# Side-chain substitutions in a minibinder against an HxlR family regulator

The target was an HxlR family transcriptional regulator from Mycobacteriales.

Target sequence: MNSHCEPFVADCQLRLATDLVAHAWDPVVLSALRAGPRRRRELLAGIGGISDKVFSQALTRLRASGLIDRADDNARGVIYQLTDLGASLANGPLAALAQWAAENGNAVRTAQEHYSSRAAASGERLVASTARK

Starting binder sequence: SSAVERAFFRLRRRHGRRSEPVRRELDRLERAYRREGGLSEYDFFLLTIMDNLLRAKDPEKVLAALRFMRSFLEAAARR

A model of the two together, with the target as the first chain:
Amino acid sequence: MNSHCEPFVADCQLRLATDLVAHAWDPVVLSALRAGPRRRRELLAGIGGISDKVFSQALTRLRASGLIDRADDNARGVIYQLTDLGASLANGPLAALAQWAAENGNAVRTAQEHYSSRAAASGERLVASTARK
Amino acid sequence: SSAVERAFFRLRRRHGRRSEPVRRELDRLERAYRREGGLSEYDFFLLTIMDNLLRAKDPEKVLAALRFMRSFLEAAARR
Repeated sequence: MNSHCEPFVADCQLRLATDLVAHAWDPVVLSALRAGPRRRRELLAGIGGISDKVFSQALTRLRASGLIDRADDNARGVIYQLTDLGASLANGPLAALAQWAAENGNAVRTAQEHYSSRAAASGERLVASTARK
Repeated sequence: SSAVERAFFRLRRRHGRRSEPVRRELDRLERAYRREGGLSEYDFFLLTIMDNLLRAKDPEKVLAALRFMRSFLEAAARR
């Protein structure tokens, strides 16, 4: 039923990969766990700006994809940590993407601003630029 | 990086004058960041949190996030 990726279809594999981090908070939660296991309360407080509900949804998605585990620590209570799969994603391609963004983000924003200015001019000056900042 | 350095400056102005514990933790966090050679692979994560903290109003939440970031950097350095 579900394996239209056979015979090999790179499109299915790329979509799987991008879906794993499509929700904005999921990469942030993965990144927060790169330095080791954390209690739920520590993660929630440490990440900041995320509601408990949105955070719980992120944890559920990441667990469902096999990227994080929930475990009991006798000394610390319930903790979350990266699985081997989650660590490979977080320390490999996600870290590379984050580094690329840190190095190239200004260039991307400049291009977007330039495009918005040209689109506004082409659109008969009816559309104000919505520069992201 | 310069982006992270600017973020520390802004956070000190936003929160450091109003809360001595926050000011002290900002100092500790920046020292940890510099000690680790400015671990640039984590800059995106740090900037995300620091930018959010510029809009925070509760100094206890700010302090908790700063302590988490420092613990994170210290643990990352041991890897």

Every structure and effect reported here came from computational prediction rather than measurement.

## Variant 1: E41P/Y42E/F72V/R79G

In the starting binder, E41 grazed the target's R34 and Y42 packed against it. On the binder's fourth helix, F72 covered target residues A32 and A35, and the terminal R79 also rested on A35. The four substitutions together were expected to weaken binding greatly, and no reliable complex emerged. Losing two aromatic rings and putting proline into a helix were both plausible causes. The starting design remained the running best.

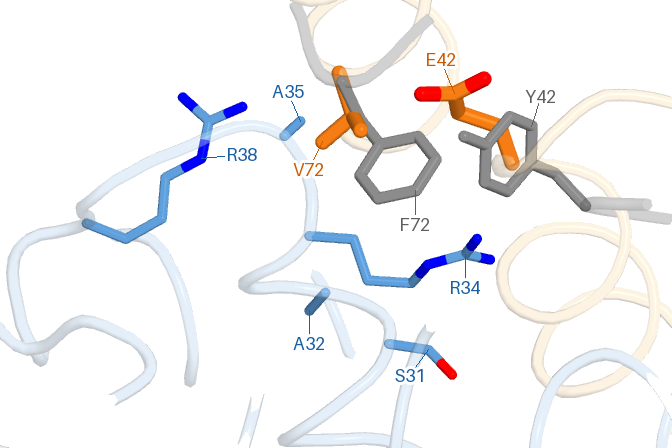
F72V and Y42E near target S31, A32, R34, A35 and R38, with old side chains in gray, new ones in orange and target residues in blue. Throughout, dashed lines are the polar contacts of just the one model drawn; the text goes by what most predictions agree on, which may be fewer bonds.

## Variant 2: R79Q

Glutamine replaced the binder's R79, which lay against target A35. The prediction flagged R79Q as probably neutral for affinity, and it was not kept. Q79 formed a hydrogen bond to the backbone of target R34, apparently an even trade for the packing.

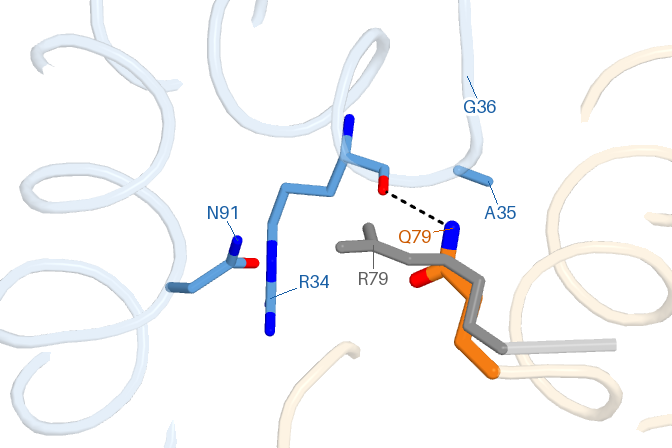
R79Q with target R34, A35, G36 and N91.

## Variant 3: E41L/N52H/A65L/R79E

Three of these binder residues met the target only lightly: E41 at R34, N52 at I47 and G49, and A65 at A45 and G46. The fourth, R79, packed on target A35. Were the binder to take on all four substitutions, the predicted result would be a large loss of binding. The set was dropped, and without a credible binding mode, the contacts could not explain the loss.

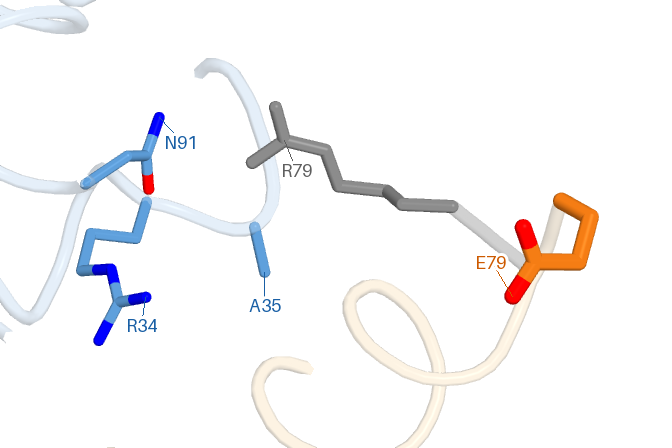
R79E overlaid on the earlier design's pose, beside target R34, A35 and N91.

## Variant 4: E41L/F44L/S71K/R79M

The binder's F44 packed on target A98 and its R79 on A35, while E41 and S71 brushed target R34 and R38, respectively. Computed affinity fell sharply, no dependable pose was found, and the variant was discarded. A lysine at position 71 might have been repelled by the target's R38, though that substitution was not tested alone.

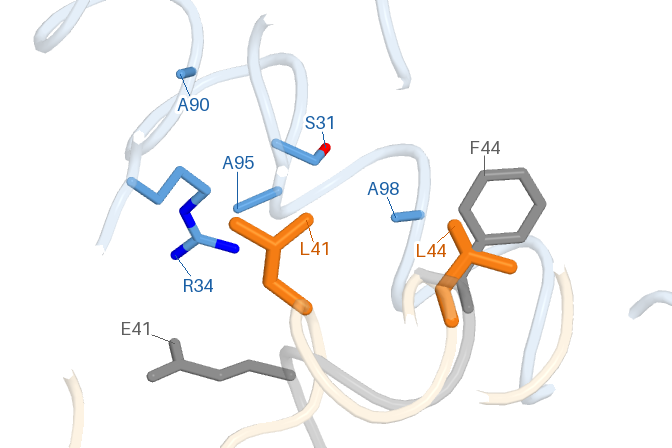
E41L and F44L overlaid on the earlier design's pose, with target S31, R34, A95 and A98.

## Variant 5: E41S/I49E

On the binder's third helix, E41 skimmed target R34 and I49 packed against target I47. The model suggested that E41S/I49E severely hindered recognition of the target, leaving no trustworthy complex, so the pair was set aside. Placing a carboxylate against isoleucine costs hydration without supplying a polar partner, which made I49E the likelier cause.

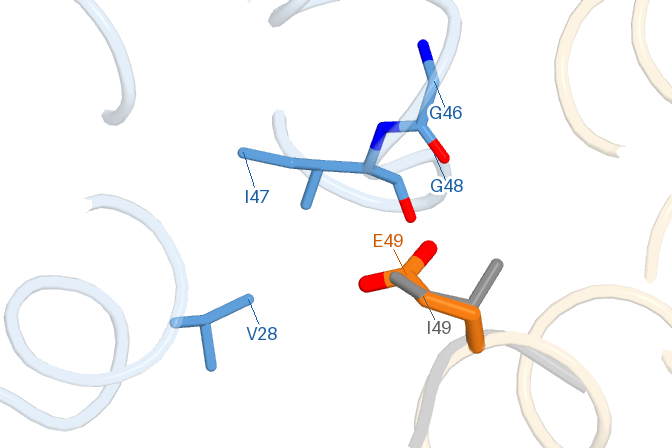
I49E overlaid on the earlier design's pose, near target V28, G46, I47 and G48.

## Variant 6: E41R

This substitution reversed the charge of binder E41, which made slight contact with target R34. It was expected to leave binding about as it was, and was not retained. The backbone of R41 hydrogen-bonded to R34, and binder S71 gained a hydrogen bond to target R38, but two positive charges now sat close together. Either these effects offset each other or the charge at position 41 mattered little.

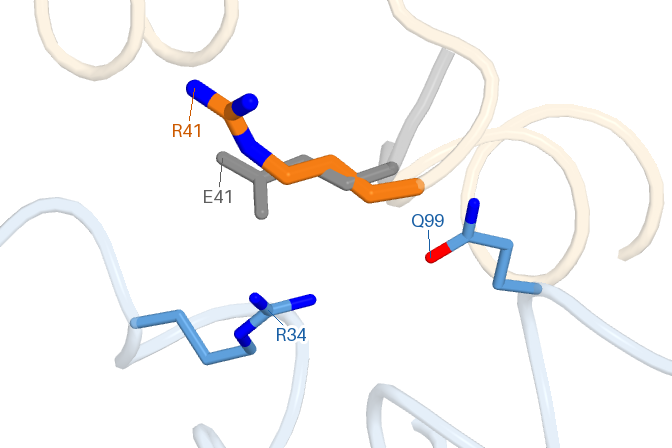
E41R with target R34 and Q99.

## Variant 7: F68H/F72R

Binder F68 nestled among target A32, R38, E42, L43 and G46, and F72, one helical turn away, covered target A32 and A35. The calculation flagged a probable large loss of affinity and could not place the binder with confidence. The pair was rejected. More polar side chains presumably suited this surface of methyl groups and aliphatic carbon poorly, although their separate costs were unknown.

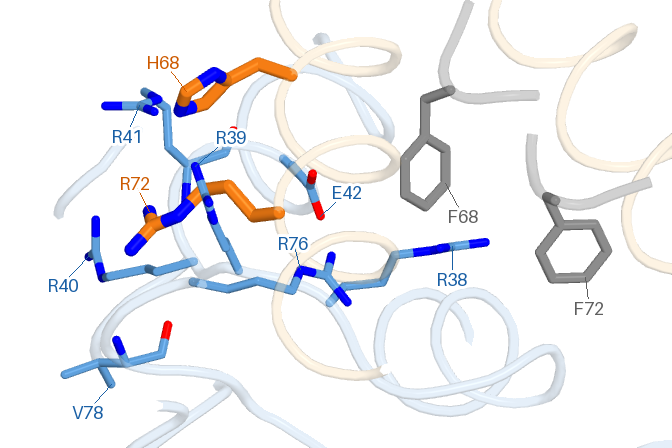
F72R and F68H overlaid on the earlier design's pose, with target R38, R39, R40, R41 and E42.

## Variant 8: E41R/R79K

The charge reversal at binder E41, beside target R34, was combined with lysine in place of R79, which packed on target A35. With both in place, the binder would be predicted to bind much as before, and the starting design remained the running best. R41 lightly touched target R34 and Q99, binder S71 again bonded to target R38, and K79 held no lasting contact. The terminal residue's packing therefore seemed dispensable.

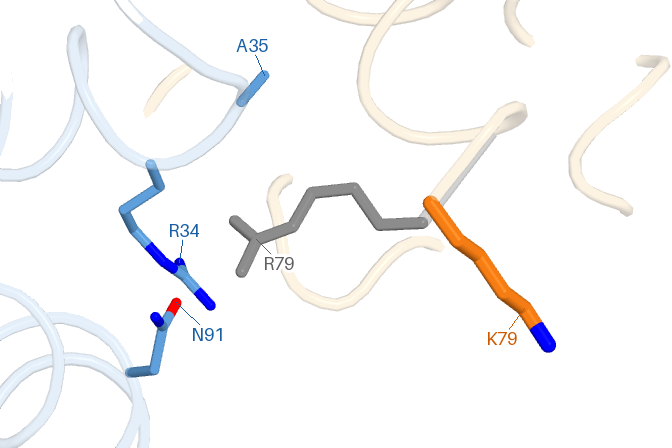
R79K with target R34, A35 and N91.

## Variant 9: F44G/A75Q

Binder F44, on the third helix, packed against target A98, and binder A75, on the fourth, against target A35. Computed affinity improved greatly, and this variant became the running best.

Q75 packed on A35 and G36 in a target loop and hydrogen-bonded to R38 and the backbone of P37. Loops often leave backbone groups free, and glutamine offers both reach and an amide to pair with them. G44 only grazed target A98, Q99 and A102. Elsewhere, binder S71 bonded to target R38, while binder I49 lost its packing on target I47 and binder F68 its packing on target E42. The new polar contacts offered a plausible explanation, but removing the ring at position 44 might also have let the binder settle differently, and neither substitution was isolated.

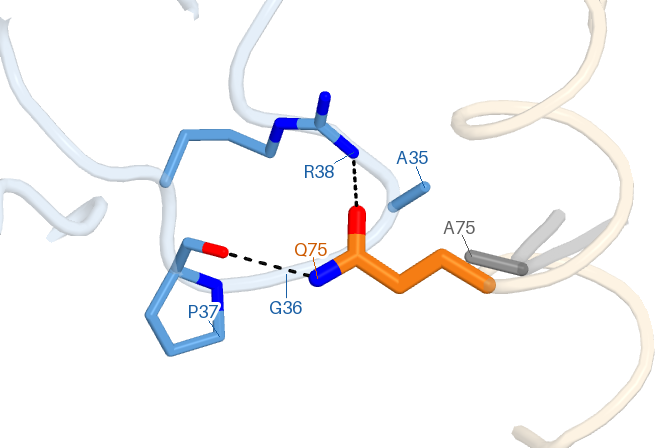
A75Q with target A35, G36, P37 and R38.

## Variant 10: I49M

In the running best, binder I49 no longer had a steady contact with the target. The model suggested that methionine here enhanced recognition, and I49M was carried forward. M49 lightly touched target G46 and I47, and binder F68 regained its packing on target E42. A longer, more flexible nonpolar chain probably reached a surface that the branched isoleucine now missed.

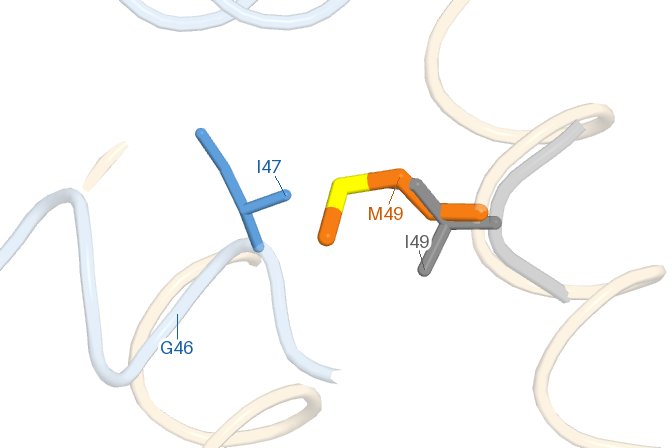
I49M with target G46 and I47.

## Variant 11: R79Q

Binder R79, still resting on target A35, was changed to glutamine in the new background. R79Q was expected to make little difference to binding and was not adopted. Q79 hydrogen-bonded to the backbone of A35, again apparently exchanging one minor contact for another.

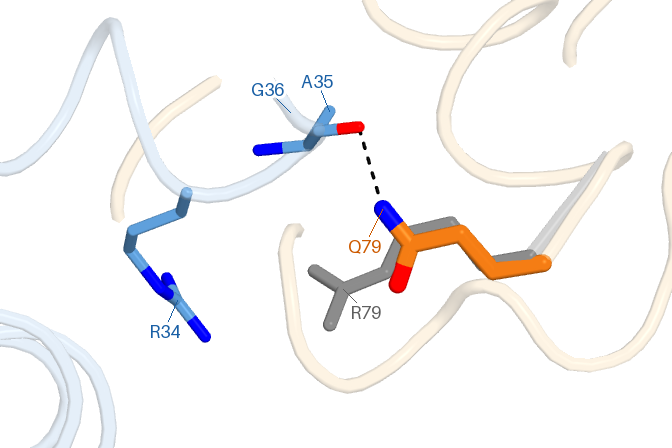
R79Q with target R34, A35 and G36.

## Variant 12: L47K/M49L/A64M/R79H

Binder L47 packed on target A102, and R79 on target A35. Binder M49 brushed target G46 and I47, while A64 brushed target A45 and G46. The prediction flagged a loss of affinity, so the running best stood.

K47 still packed on A102, L49 and M64 packed on target I47 and A45, respectively, and H79 had no steady partner. Binder G44 lost a backbone hydrogen bond to target Q99. That loss, or a charge beside the nonpolar A102, might have outweighed the added packing.

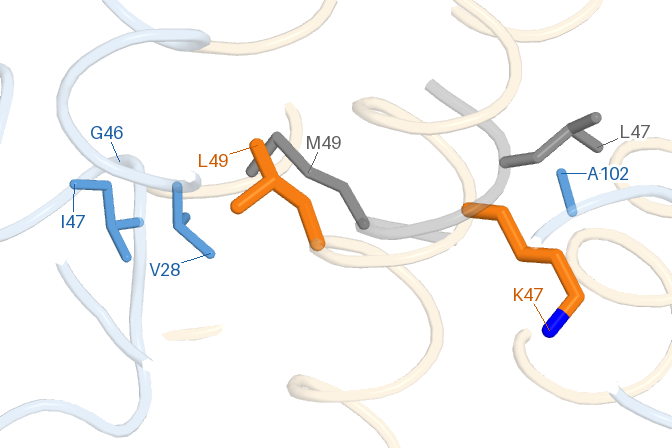
M49L and L47K with target V28, G46, I47 and A102.

## Variant 13: E41Q/F68L/F72L/Q75V

The backbone of binder E41 hydrogen-bonded to target R34. Binder F68 occupied its site between target A32, R38, E42, L43 and G46, F72 covered target A32, R34 and A35, and Q75 bonded to target P37 and R38. Adopting these substitutions would, by the prediction, cost a great deal of binding, and they were not kept. No convincing complex formed, probably because two rings and a hydrogen-bonding amide had left the same face of one helix.

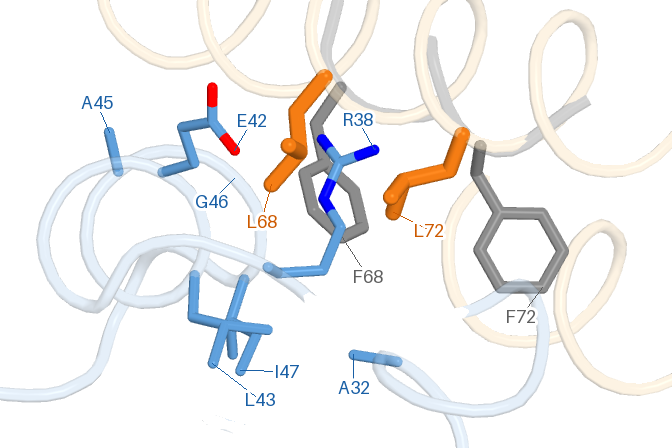
F68L and F72L overlaid on the earlier design's pose, with target A32, R38, E42, L43 and G46.

## Variant 14: L47V/A64K/A65R/R67E

Binder L47 packed on target A102, binder A64 and A65 both grazed target A45 and G46, and binder R67 had no steady target contact. Computed affinity improved, and all four substitutions entered the running best.

R65 lay along target G46 and G48 and hydrogen-bonded to the backbone of I47. Glycines leave the main chain exposed, which suits a long side chain ending in hydrogen-bond donors. V47 kept the A102 contact, binder M49 now packed on target I47, and neither K64 nor E67 engaged the target steadily. A65R was thus the likeliest contributor, though it was never tested alone.

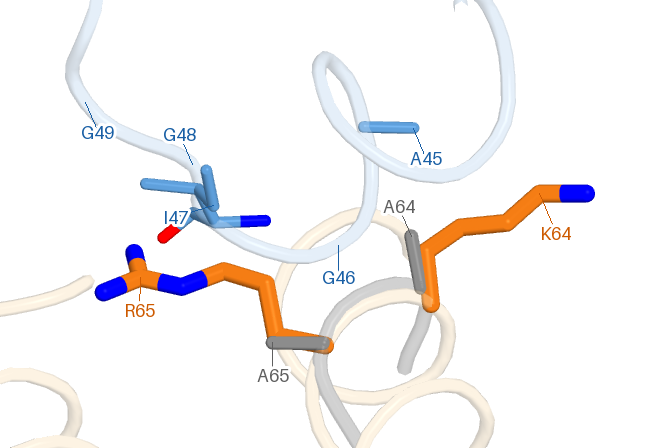
A65R and A64K with target A45, G46, I47, G48 and G49.

## Variant 15: F68L

Leucine alone replaced binder F68, which was surrounded by target A32, R38, E42, L43 and G46. The model suggested that F68L strongly hindered recognition, with no reliable pose remaining, and phenylalanine was retained. Since leucine is also hydrophobic, the site appeared to need the size and flat shape of the phenyl ring.

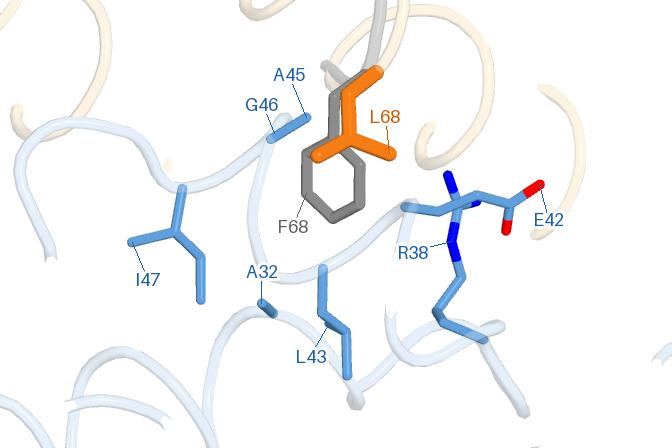
F68L overlaid on the earlier design's pose, with target A32, R38, E42, L43 and G46.

## Variant 16: E41D/D43N/F45W/F68V

Binder E41 bonded through its backbone to target R34, D43 brushed target Q99, F45 packed on target S31 and A32, and F68 filled its usual site beside A32 and L43. The combination was expected to weaken binding severely, gave no credible complex and was dropped. Valine is smaller still than leucine, so F68V could have accounted for the result, leaving the other substitutions unresolved.

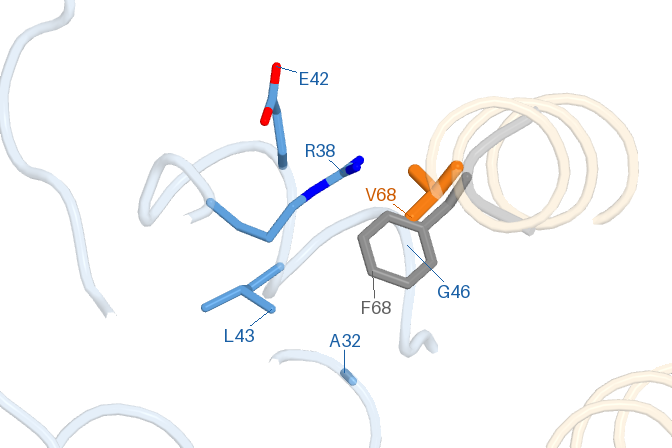
F68V overlaid on the earlier design's pose, with target A32, R38, E42, L43 and G46.

## Variant 17: Y33R/R79Q

Y33, on the binder's second helix, had no steady target contact, while binder R79 packed on target A35 and bonded to the backbone of R34. The pair was flagged as probably leaving affinity unchanged and was not kept. R33 likewise had no steady contact, Q79 bonded to the backbone of target A35, and binder A3 gained packing on target A102. These contacts were apparently too peripheral to matter much.

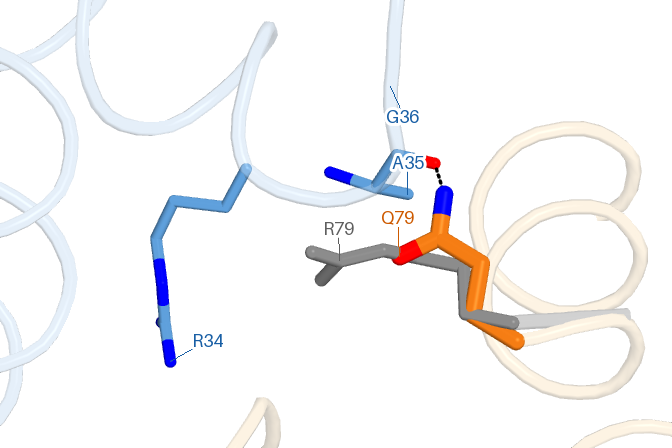
R79Q with target R34, A35 and G36.

## The resulting design and what the predictions favored

Variant 14 was the best design overall, carrying F44G/L47V/I49M/A64K/A65R/R67E/A75Q. Its modelled interface was confidently placed, and it was predicted to bind far better than the starting design.

Final binder sequence: SSAVERAFFRLRRRHGRRSEPVRRELDRLERAYRREGGLSEYDGFLVTMMDNLLRAKDPEKVLKRLEFMRSFLEQAARR

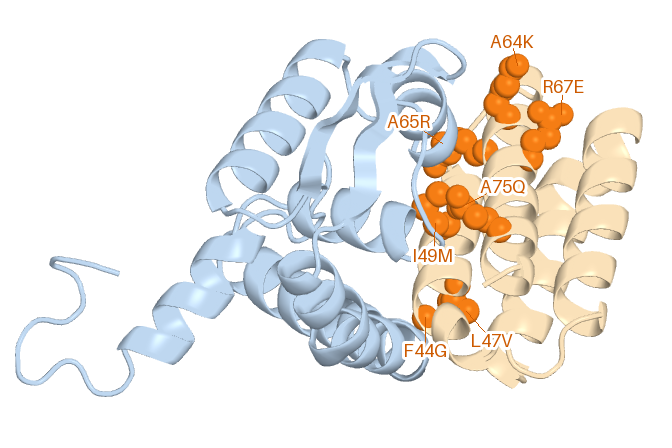
The whole final complex, with the target in pale blue, the binder in pale orange and side chains that differ from the start as orange spheres.

The predictions favored an aromatic core on the binder. F68, set among target A32, R38, E42, L43 and G46, was the clearest requirement. Binder Y42, F45 and F72 covered target S31, A32, R34 and A35, although their individual importance was not isolated.

Around that core, the favored designs used long polar side chains to reach exposed target backbone: binder Q75 at P37, and binder R65 at I47. Binder S71 and Q75 also paired with target R38. Flexible, nonpolar methionine suited binder position 49, opposite target I47. Binder G44, with its backbone bond to target Q99, and V47, against target A102, completed the interface. Binder position 79 tolerated several polar residues, and position 41 accepted either charge.

The predictions argued most firmly against a smaller side chain at binder position 68. On the weaker evidence of combined substitutions, they also disfavored losing the ring at position 72 and placing charges against the target's nonpolar I47 or A102.